Interviewer: How does the starting minibinder sit on its target, Enterocin A Immunity from Leuconostoc fallax?

Target: MNKKDTALFSAIDIAYNDPDVKDNADLARILLNSAKALENGVNRQTIKTKLNNAIVGYSLTHNMKLPAAIVKLHQIISPSAEFSRGIPAIGQWLSR

Starting design: SAEIVTEEDIENAKFHLDVARDNLEEYKSGEEPPDLESLEKAIKIASLILRGLEKYLKDGIVSERNRERLEEYYRELEEIKEEFIELKREVEG

Predicted complex (target, then binder):
């Protein structure tokens, strides 16, 4: 796996090992499927899209509730979330 | 009965907006045009999320700050939904 694939795999692994995700069979399966696809050489962007869409499907059937670890995973991998994260990161920098 | 809209609820709403925005940008910048089924699903999902946001704003106990965040997310998602509809019209010919 290249550097970007390894970073995605690590982000998925962090989320998977969170107790609120690991003990949730539906979310654990979603993450494991994404990790397996990444190991099998599936395109990283295809995995991100399928992962995000699967999480949306879960959220819609669970009153729009998601464990915080899943939101953090999204914030690590999404271009839109990266832009928003920049604003909070600036705030963290300024509050030092 | 009214429920408190938590910071996690706000972050989950932002997640849905971000996914919709990412999907729209993928469809607009991709080398392959999106198919009708994908666009119809995106429009349906956006509509369902907008209803969820309306429920928070109408029925939830929401701080002034979080109300402003939800209203912004609602407006942004409405715009994204309209862009999905426009793309669908272009694909239909």
């Amino acid at each position: 796996m290249n550097k970007k694939d390894t970073a995605l795999f690590s982000a998925i692994d962090i989320a998977y090992n969170d107790p609120d995700v690991k003990d949730n069979a539906d979310l654990a399966r979603i993450l494991l499927n994404s990790a397996k696809a990444l190991e099998n050489g599936v395109n990283r962007q295809t995995i991100k899209t399928k992962l995000n869409n699967a999480i949306v499907g879960y959220s819609l059937t669970h009153n729009m509730k998601l464990p915080a670890a899943i939101v953090k995973l999204h914030q690590i991998i999404s271009p839109s979330a990266e832009f928003s994260r920049g604003i909070p990161a600036i705030g963290q920098w300024l509050s030092r | 009965s009214a429920e408190i809209v938590t910071e996690e609820d706000i972050e989950n709403a932002k997640f849905h907006l971000d996914v919709a925005r990412d999907n729209l940008e993928e469809y607009k910048s991709g080398e392959e045009p999106p198919d009708l089924e994908s666009l119809e699903k995106a429009i349906k999902i956006a509509s369902l999320i907008l209803r969820g946001l309306e429920k928070y704003l109408k029925d939830g106990i929401v701080s002034e700050r979080n109300r402003e965040r939800l209203e912004e997310y609602y407006r942004e998602l409405e715009e994204i939904k309209e862009e999905f509809i426009e793309l669908k019209r272009e694909v239909e010919g």

Designer: The structures and outcomes here all come from computation, and no affinity is measured. The binder's first helix makes most of the contacts. Its Phe15, His16 and Val19 meet a largely nonpolar target patch around Ile55, Val56 and Leu66, with polar contacts on either side. From its second helix, Ile45, Leu48 and Ile49 rest against the target's Leu60.

Interviewer: What happens with p.Phe15His and p.Asp22Ser in the binder? Phe15 lies against the target's Ile55, Val56, Leu66 and His74, and Asp22 hydrogen-bonds to its Ser78 and Ser80.

Designer: This mutant is predicted to be strongly deleterious, with no reliable placement on the target. A polar ring may suit that greasy patch poorly, and serine may fall short of aspartate's partners. Either swap could be responsible.

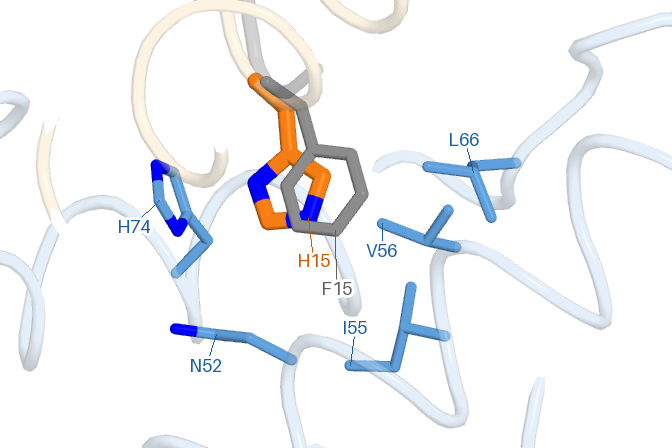
The p.Phe15His swap, overlaid on the earlier pose near Ile55, Val56, Leu66 and His74, with the old side chain gray, the new one orange and target residues blue. Throughout, dashed lines are the polar contacts of just the one model drawn; the text goes by what most predictions agree on, which may be fewer bonds.

Interviewer: And p.Glu32Pro with p.Ile45Ala? Glu32 is in a loop without a lasting target partner, while Ile45 contacts the target's Val56 and Leu60.

Designer: The pair is predicted to strengthen binding and becomes the working design. Ala45 only grazes those residues, and Pro32 has no partner. The binder's Glu26 gains a hydrogen bond to the target's Thr49, while Asp22 loses its bond to the target's Ser80 backbone. Less bulk may let the helices settle, or proline may stiffen the loop.

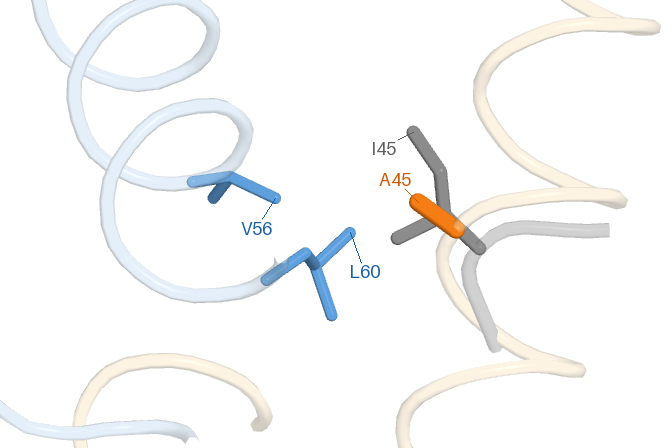
The p.Ile45Ala swap beside target Val56 and Leu60.

Interviewer: What about p.Glu25Thr, at a position with no regular target contact, plus p.Ala45Leu, replacing that lightly touching alanine?

Designer: Binding is predicted to weaken. Leu45 reaches the target's Asn53 and Val56, and Thr25 finds no partner. The binder's His16 trades target Leu60 for Met64, which Ile49 loses. Bulk at 45 may disturb neighboring contacts, though threonine also favors helices less than glutamate does.

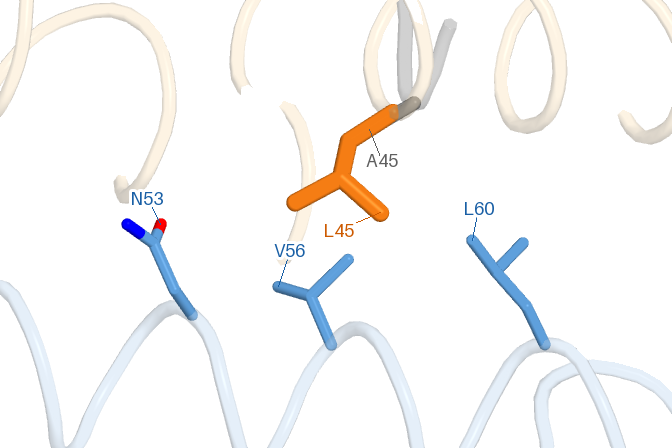
The p.Ala45Leu swap near target Asn53, Val56 and Leu60.

Interviewer: Val19 nestles against the target's Asn52 and Val56. How does p.Val19Ile fare?

Designer: It is predicted to be highly deleterious, leaving the binder's position uncertain. Isoleucine adds just one carbon, so I infer that space here is tight.

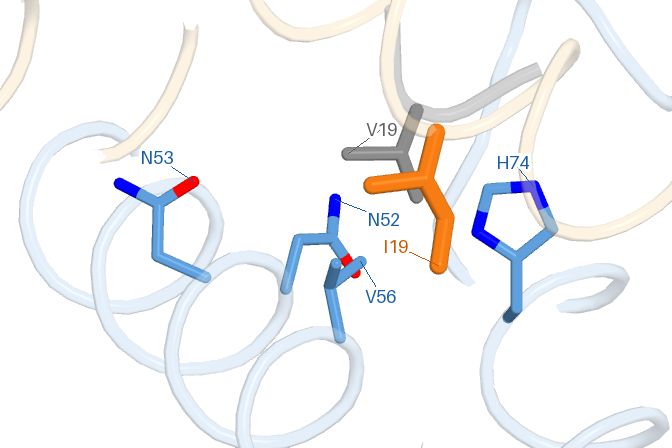
The p.Val19Ile swap among target Asn52, Asn53, Val56 and His74.

Interviewer: Suppose p.Phe15His, on the nonpolar patch, comes with p.Arg21Val, where arginine brushes the target's Ser80?

Designer: Predicted binding weakens sharply, and no dependable complex emerges. Histidine is common to this mutant and the first, which casts suspicion on it, although it never appears alone.

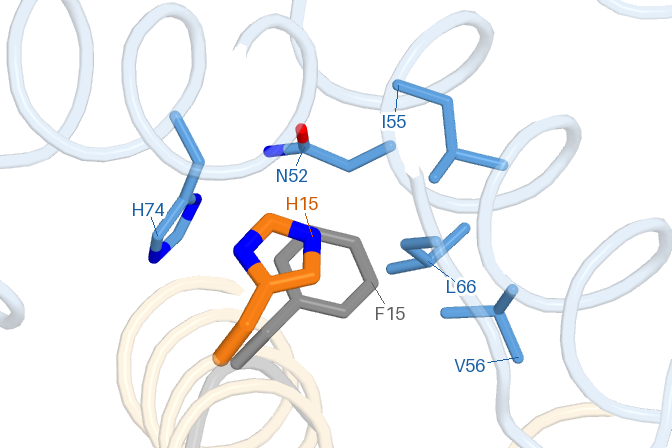
The p.Phe15His swap, overlaid on the earlier pose near target Ile55, Val56, Leu66 and His74.

Interviewer: Take p.Asn23Tyr with p.Glu25Asp. Asn23 hydrogen-bonds to the target's Asn53, and Glu25 has no partner.

Designer: The prediction is strongly deleterious, without a trustworthy docking position. Tyrosine may be too large to take over asparagine's bond, and aspartate could also unsettle the helix.

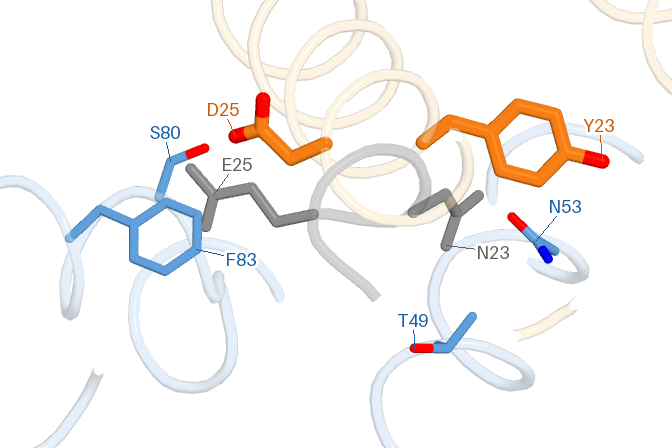
The p.Asn23Tyr and p.Glu25Asp swaps with target Thr49, Asn53, Ser80 and Phe83.

Interviewer: And p.Asn23Leu, at that same hydrogen bond, with p.Leu48Phe, where leucine meets the target's Leu60?

Designer: Together they are predicted to weaken binding greatly, and the arrangement is unresolved. Leucine's side chain cannot hydrogen-bond, and phenylalanine might crowd Leu60, but I can't separate their effects.

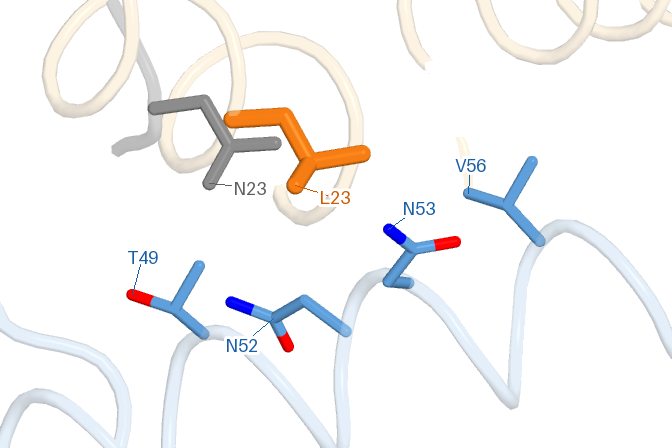
The p.Asn23Leu swap near target Thr49, Asn52, Asn53 and Val56.

Interviewer: What of p.Asn12Asp and p.Lys14Arg? Asn12 bonds to the target's Met64 backbone and touches its Leu66, while Lys14 now only skims its Ser84.

Designer: This mutant is predicted to be deleterious. Asp12 lies against the target's Lys65 and Leu66, bonding to the Leu66 backbone instead, and Arg14 holds no partner. The binder's His16 moves from target Leu60 to Met64, and Ile49 also loses Leu60. Aspartate lacks asparagine's hydrogen-bond donor, which might prompt this rearrangement.

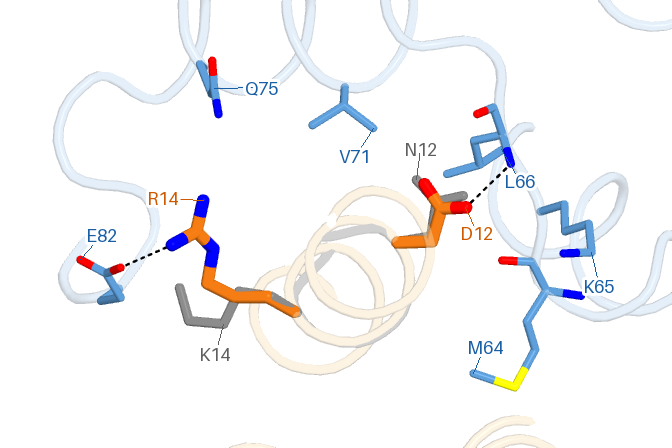
The p.Asn12Asp and p.Lys14Arg swaps near target Met64, Lys65 and Leu66, with the old binder overlaid on the new pose.

Interviewer: How about p.Phe15Leu alone, replacing the ring that contacts the target's Ile55, Val56, Leu66 and His74?

Designer: A large predicted benefit makes this the working design. Leu15 keeps Ile55, Leu66 and His74, and exchanges Val56 for Val71. Farther along the binder, Arg21 settles against the target's Ser80, while Asp22 meets its Pro79 and regains the Ser80 backbone bond. Leucine probably fills the patch while letting the helix seat more snugly.

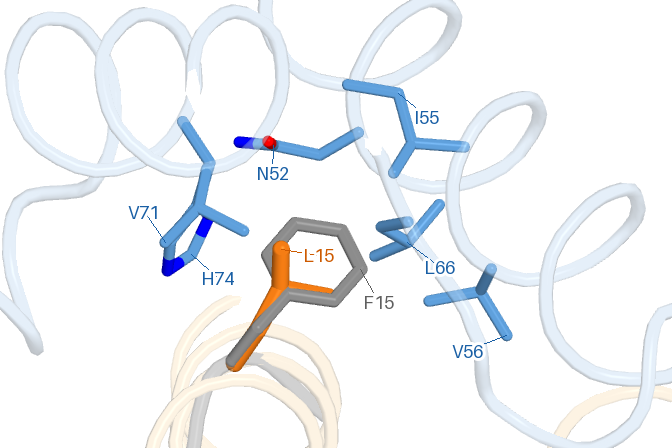
The p.Phe15Leu swap among target Ile55, Val56, Leu66, Val71 and His74.

Interviewer: Ser29, in the first helix, has no persistent target contact. What does p.Ser29Ala do?

Designer: It is predicted to be neutral and isn't kept. Alanine finds no partner either, so the position seems to contribute little to the interface.

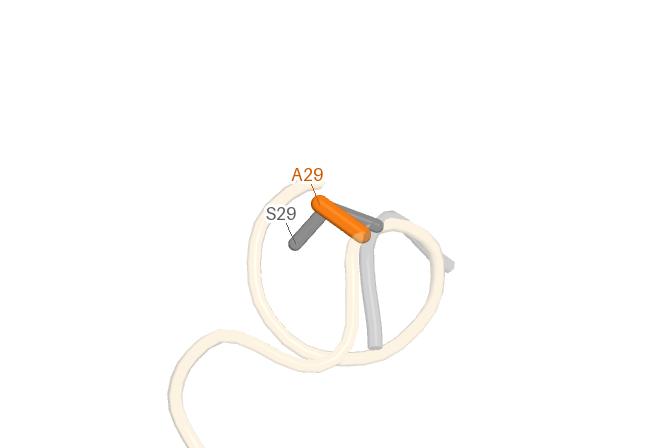
The p.Ser29Ala swap, with no target residue close enough to draw.

Interviewer: With Leu15 in place, what comes of p.Val19Ile? Valine still meets the target's Asn52 and Val56.

Designer: Predicted binding is much weaker. Ile19 keeps both partners and reaches the target's His74, but the binder's His16 loses target Leu60. The added carbon may prop the helix away, so an extra contact need not help.

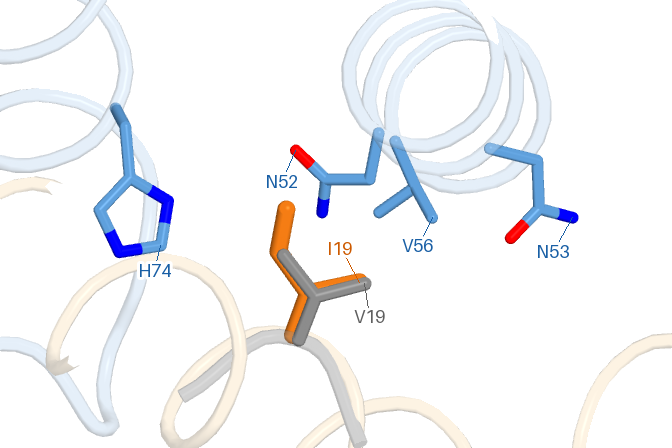
The p.Val19Ile swap beside target Asn52, Asn53, Val56 and His74.

Interviewer: And if p.Val19Ile, at that same site, is combined with p.Ser29Ala, away from the target?

Designer: The combination is predicted to be severely deleterious. Ile19 retains the target's Asn52 and Val56, Ala29 stays free, and the binder's Glu26 gains a bond to target Gln45. Those contacts don't explain the drop, but the single swaps point to isoleucine.

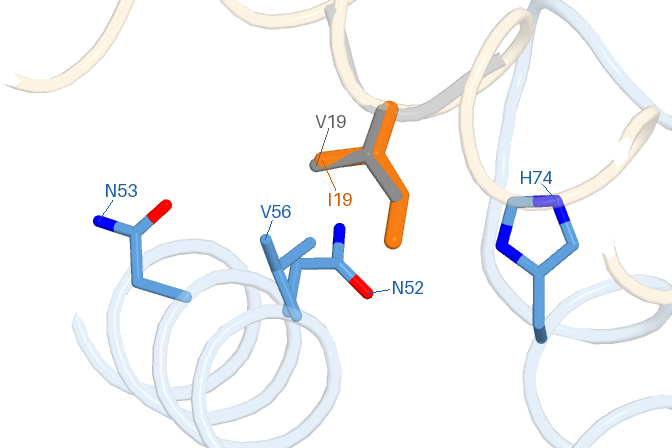
The p.Val19Ile swap with target Asn52, Asn53, Val56 and His74.

Interviewer: Consider p.Leu15Ala with p.Asp22Glu. Leu15 occupies the nonpolar patch, while Asp22 bonds to the target's Ser78 and Ser80 and touches its Pro79.

Designer: They are predicted to weaken binding drastically, with no credible fit to inspect. Alanine probably leaves a gap, and glutamate may overshoot the serines. Either could be enough.

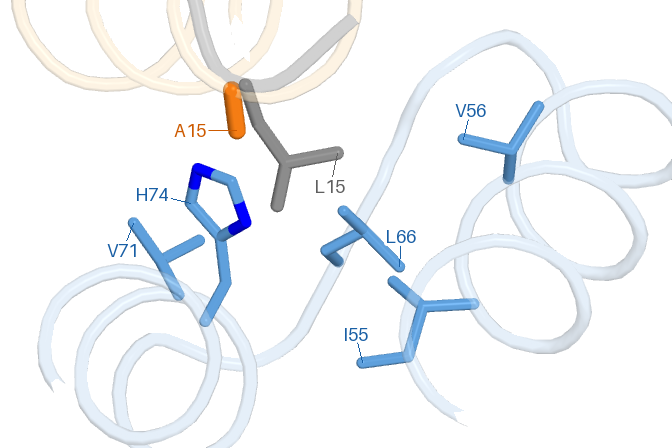
The p.Leu15Ala swap, overlaid on the earlier pose near target Ile55, Leu66, Val71 and His74.

Interviewer: What about p.Asp18Ser and p.Ile49Ala? Asp18 hydrogen-bonds to the target's His74 and adjoins its Ser80 and Ala81, while Ile49 rests on its Leu60 and Met64.

Designer: These are predicted to be beneficial, and both enter the working design. Ser18 keeps the His74 bond and adds bonds to the target's Ser78 and Ala81 backbone. Ala49 only brushes its partners, while the binder's His16 gains target Met64. A small hydroxyl may fit the polar site better, or trimming position 49 may give His16 room.

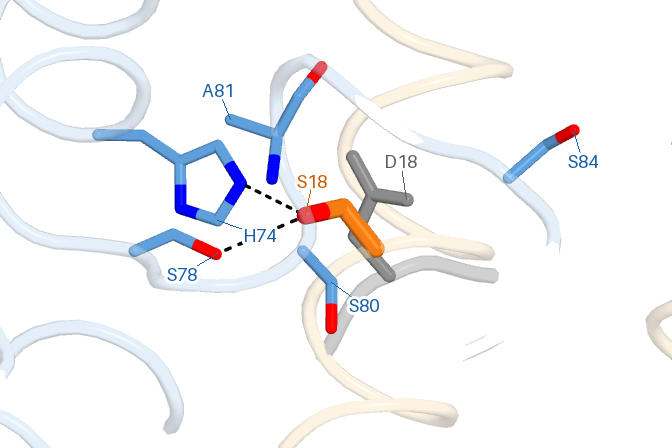
The p.Asp18Ser swap near target His74, Ser78, Ser80 and Ala81.

Interviewer: Glu76, in the third helix, has no stable target partner. How does p.Glu76Asp compare?

Designer: The predicted effect is neutral, so glutamate stays. Aspartate keeps the charge and likewise makes no lasting contact.

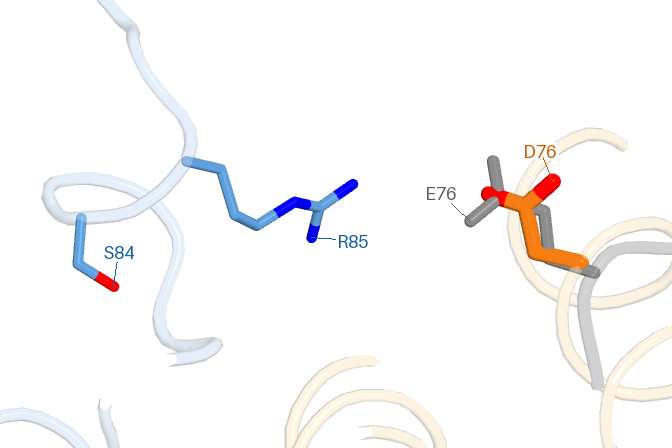
The p.Glu76Asp swap with target Ser84 and Arg85.

Interviewer: What happens with p.Leu15Phe and p.Ser18Asp? Leu15 meets the target's Ile55, Leu66, Val71 and His74, and Ser18 bonds to its His74, Ser78 and Ala81.

Designer: Restoring those starting residues is predicted to be strongly deleterious. Phe15 trades Val71 for Val56, Asp18 keeps only the His74 hydrogen bond, and the binder's Asp22 loses target Pro79. Leucine's earlier solo result suggests phenylalanine explains at least part of this, leaving aspartate's share uncertain.

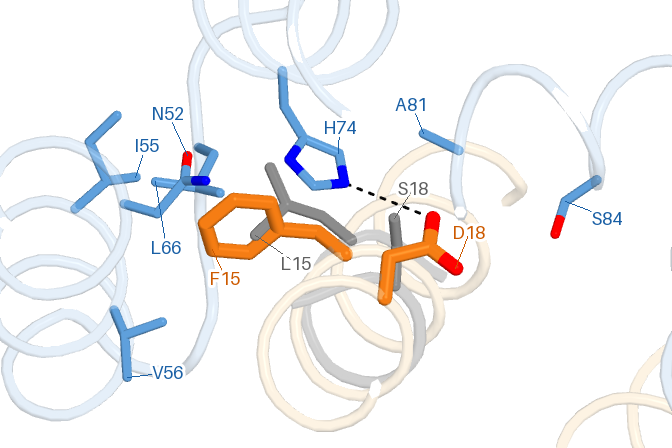
The p.Leu15Phe and p.Ser18Asp swaps near target Ile55, Val56, Leu66, His74 and Ala81.

Interviewer: And p.Asp9Asn with p.Asn23Asp? Asp9 forms a salt bridge with the target's Lys65, and Asn23 bonds to its Asn53.

Designer: A steep weakening of binding is predicted. The binder shifts, with Asn9 bonding to the target's Asn63 backbone and Asp23 to its Gln45. Despite some fresh contacts, the binder's Leu15 loses target Ile55 and Leu66, and His16 loses Leu60. The original polar pairs may help keep the helix aligned.

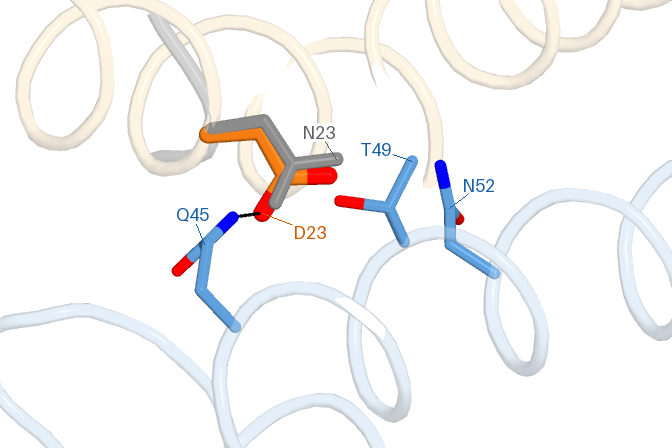
The p.Asn23Asp swap near target Gln45, Thr49 and Asn52, with the old binder overlaid on the new pose.

Interviewer: Which design comes out best overall?

Designer: The one carrying p.Phe15Leu, p.Asp18Ser, p.Glu32Pro, p.Ile45Ala and p.Ile49Ala. It is predicted to bind far better than the start, with a confidently modelled interface.

Final design: SAEIVTEEDIENAKLHLSVARDNLEEYKSGEPPPDLESLEKAIKAASLALRGLEKYLKDGIVSERNRERLEEYYRELEEIKEEFIELKREVEG

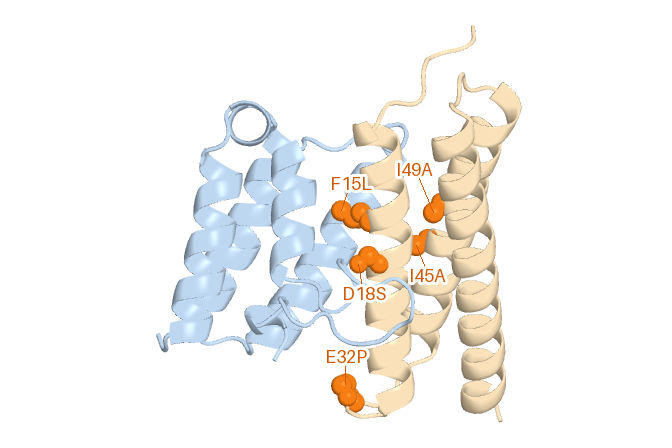
The final complex, with the target pale blue, the binder pale orange and side chains that differ from the start as orange spheres.

Interviewer: So what does this target want from a binder?

Designer: The predictions favor a closely fitted first helix. The clearest preferences are leucine at binder position 15, against the target's Ile55, Leu66, Val71 and His74, and valine at 19, against its Asn52 and Val56. Between them, His16 bonds to the target's Ser59 and contacts its Val56, Leu60 and Met64.

Around that core, the favored design pairs binder Asp9 with target Lys65, Asn12 with Ser59 and the Met64 backbone, Ser18 with His74 and Ser78, Asp22 with Ser78 and Ser80, Asn23 with Asn53, and Glu26 with Thr49. On the second helix, it keeps Leu48 against the target's Leu60, with small alanines at 45 and 49.

The predictions argue most firmly against isoleucine at 19 and phenylalanine at 15. They also discourage histidine or alanine at 15, bulk at 45, and replacing Asp9, Asn12, Asp22 or Asn23, though that evidence comes only from paired swaps.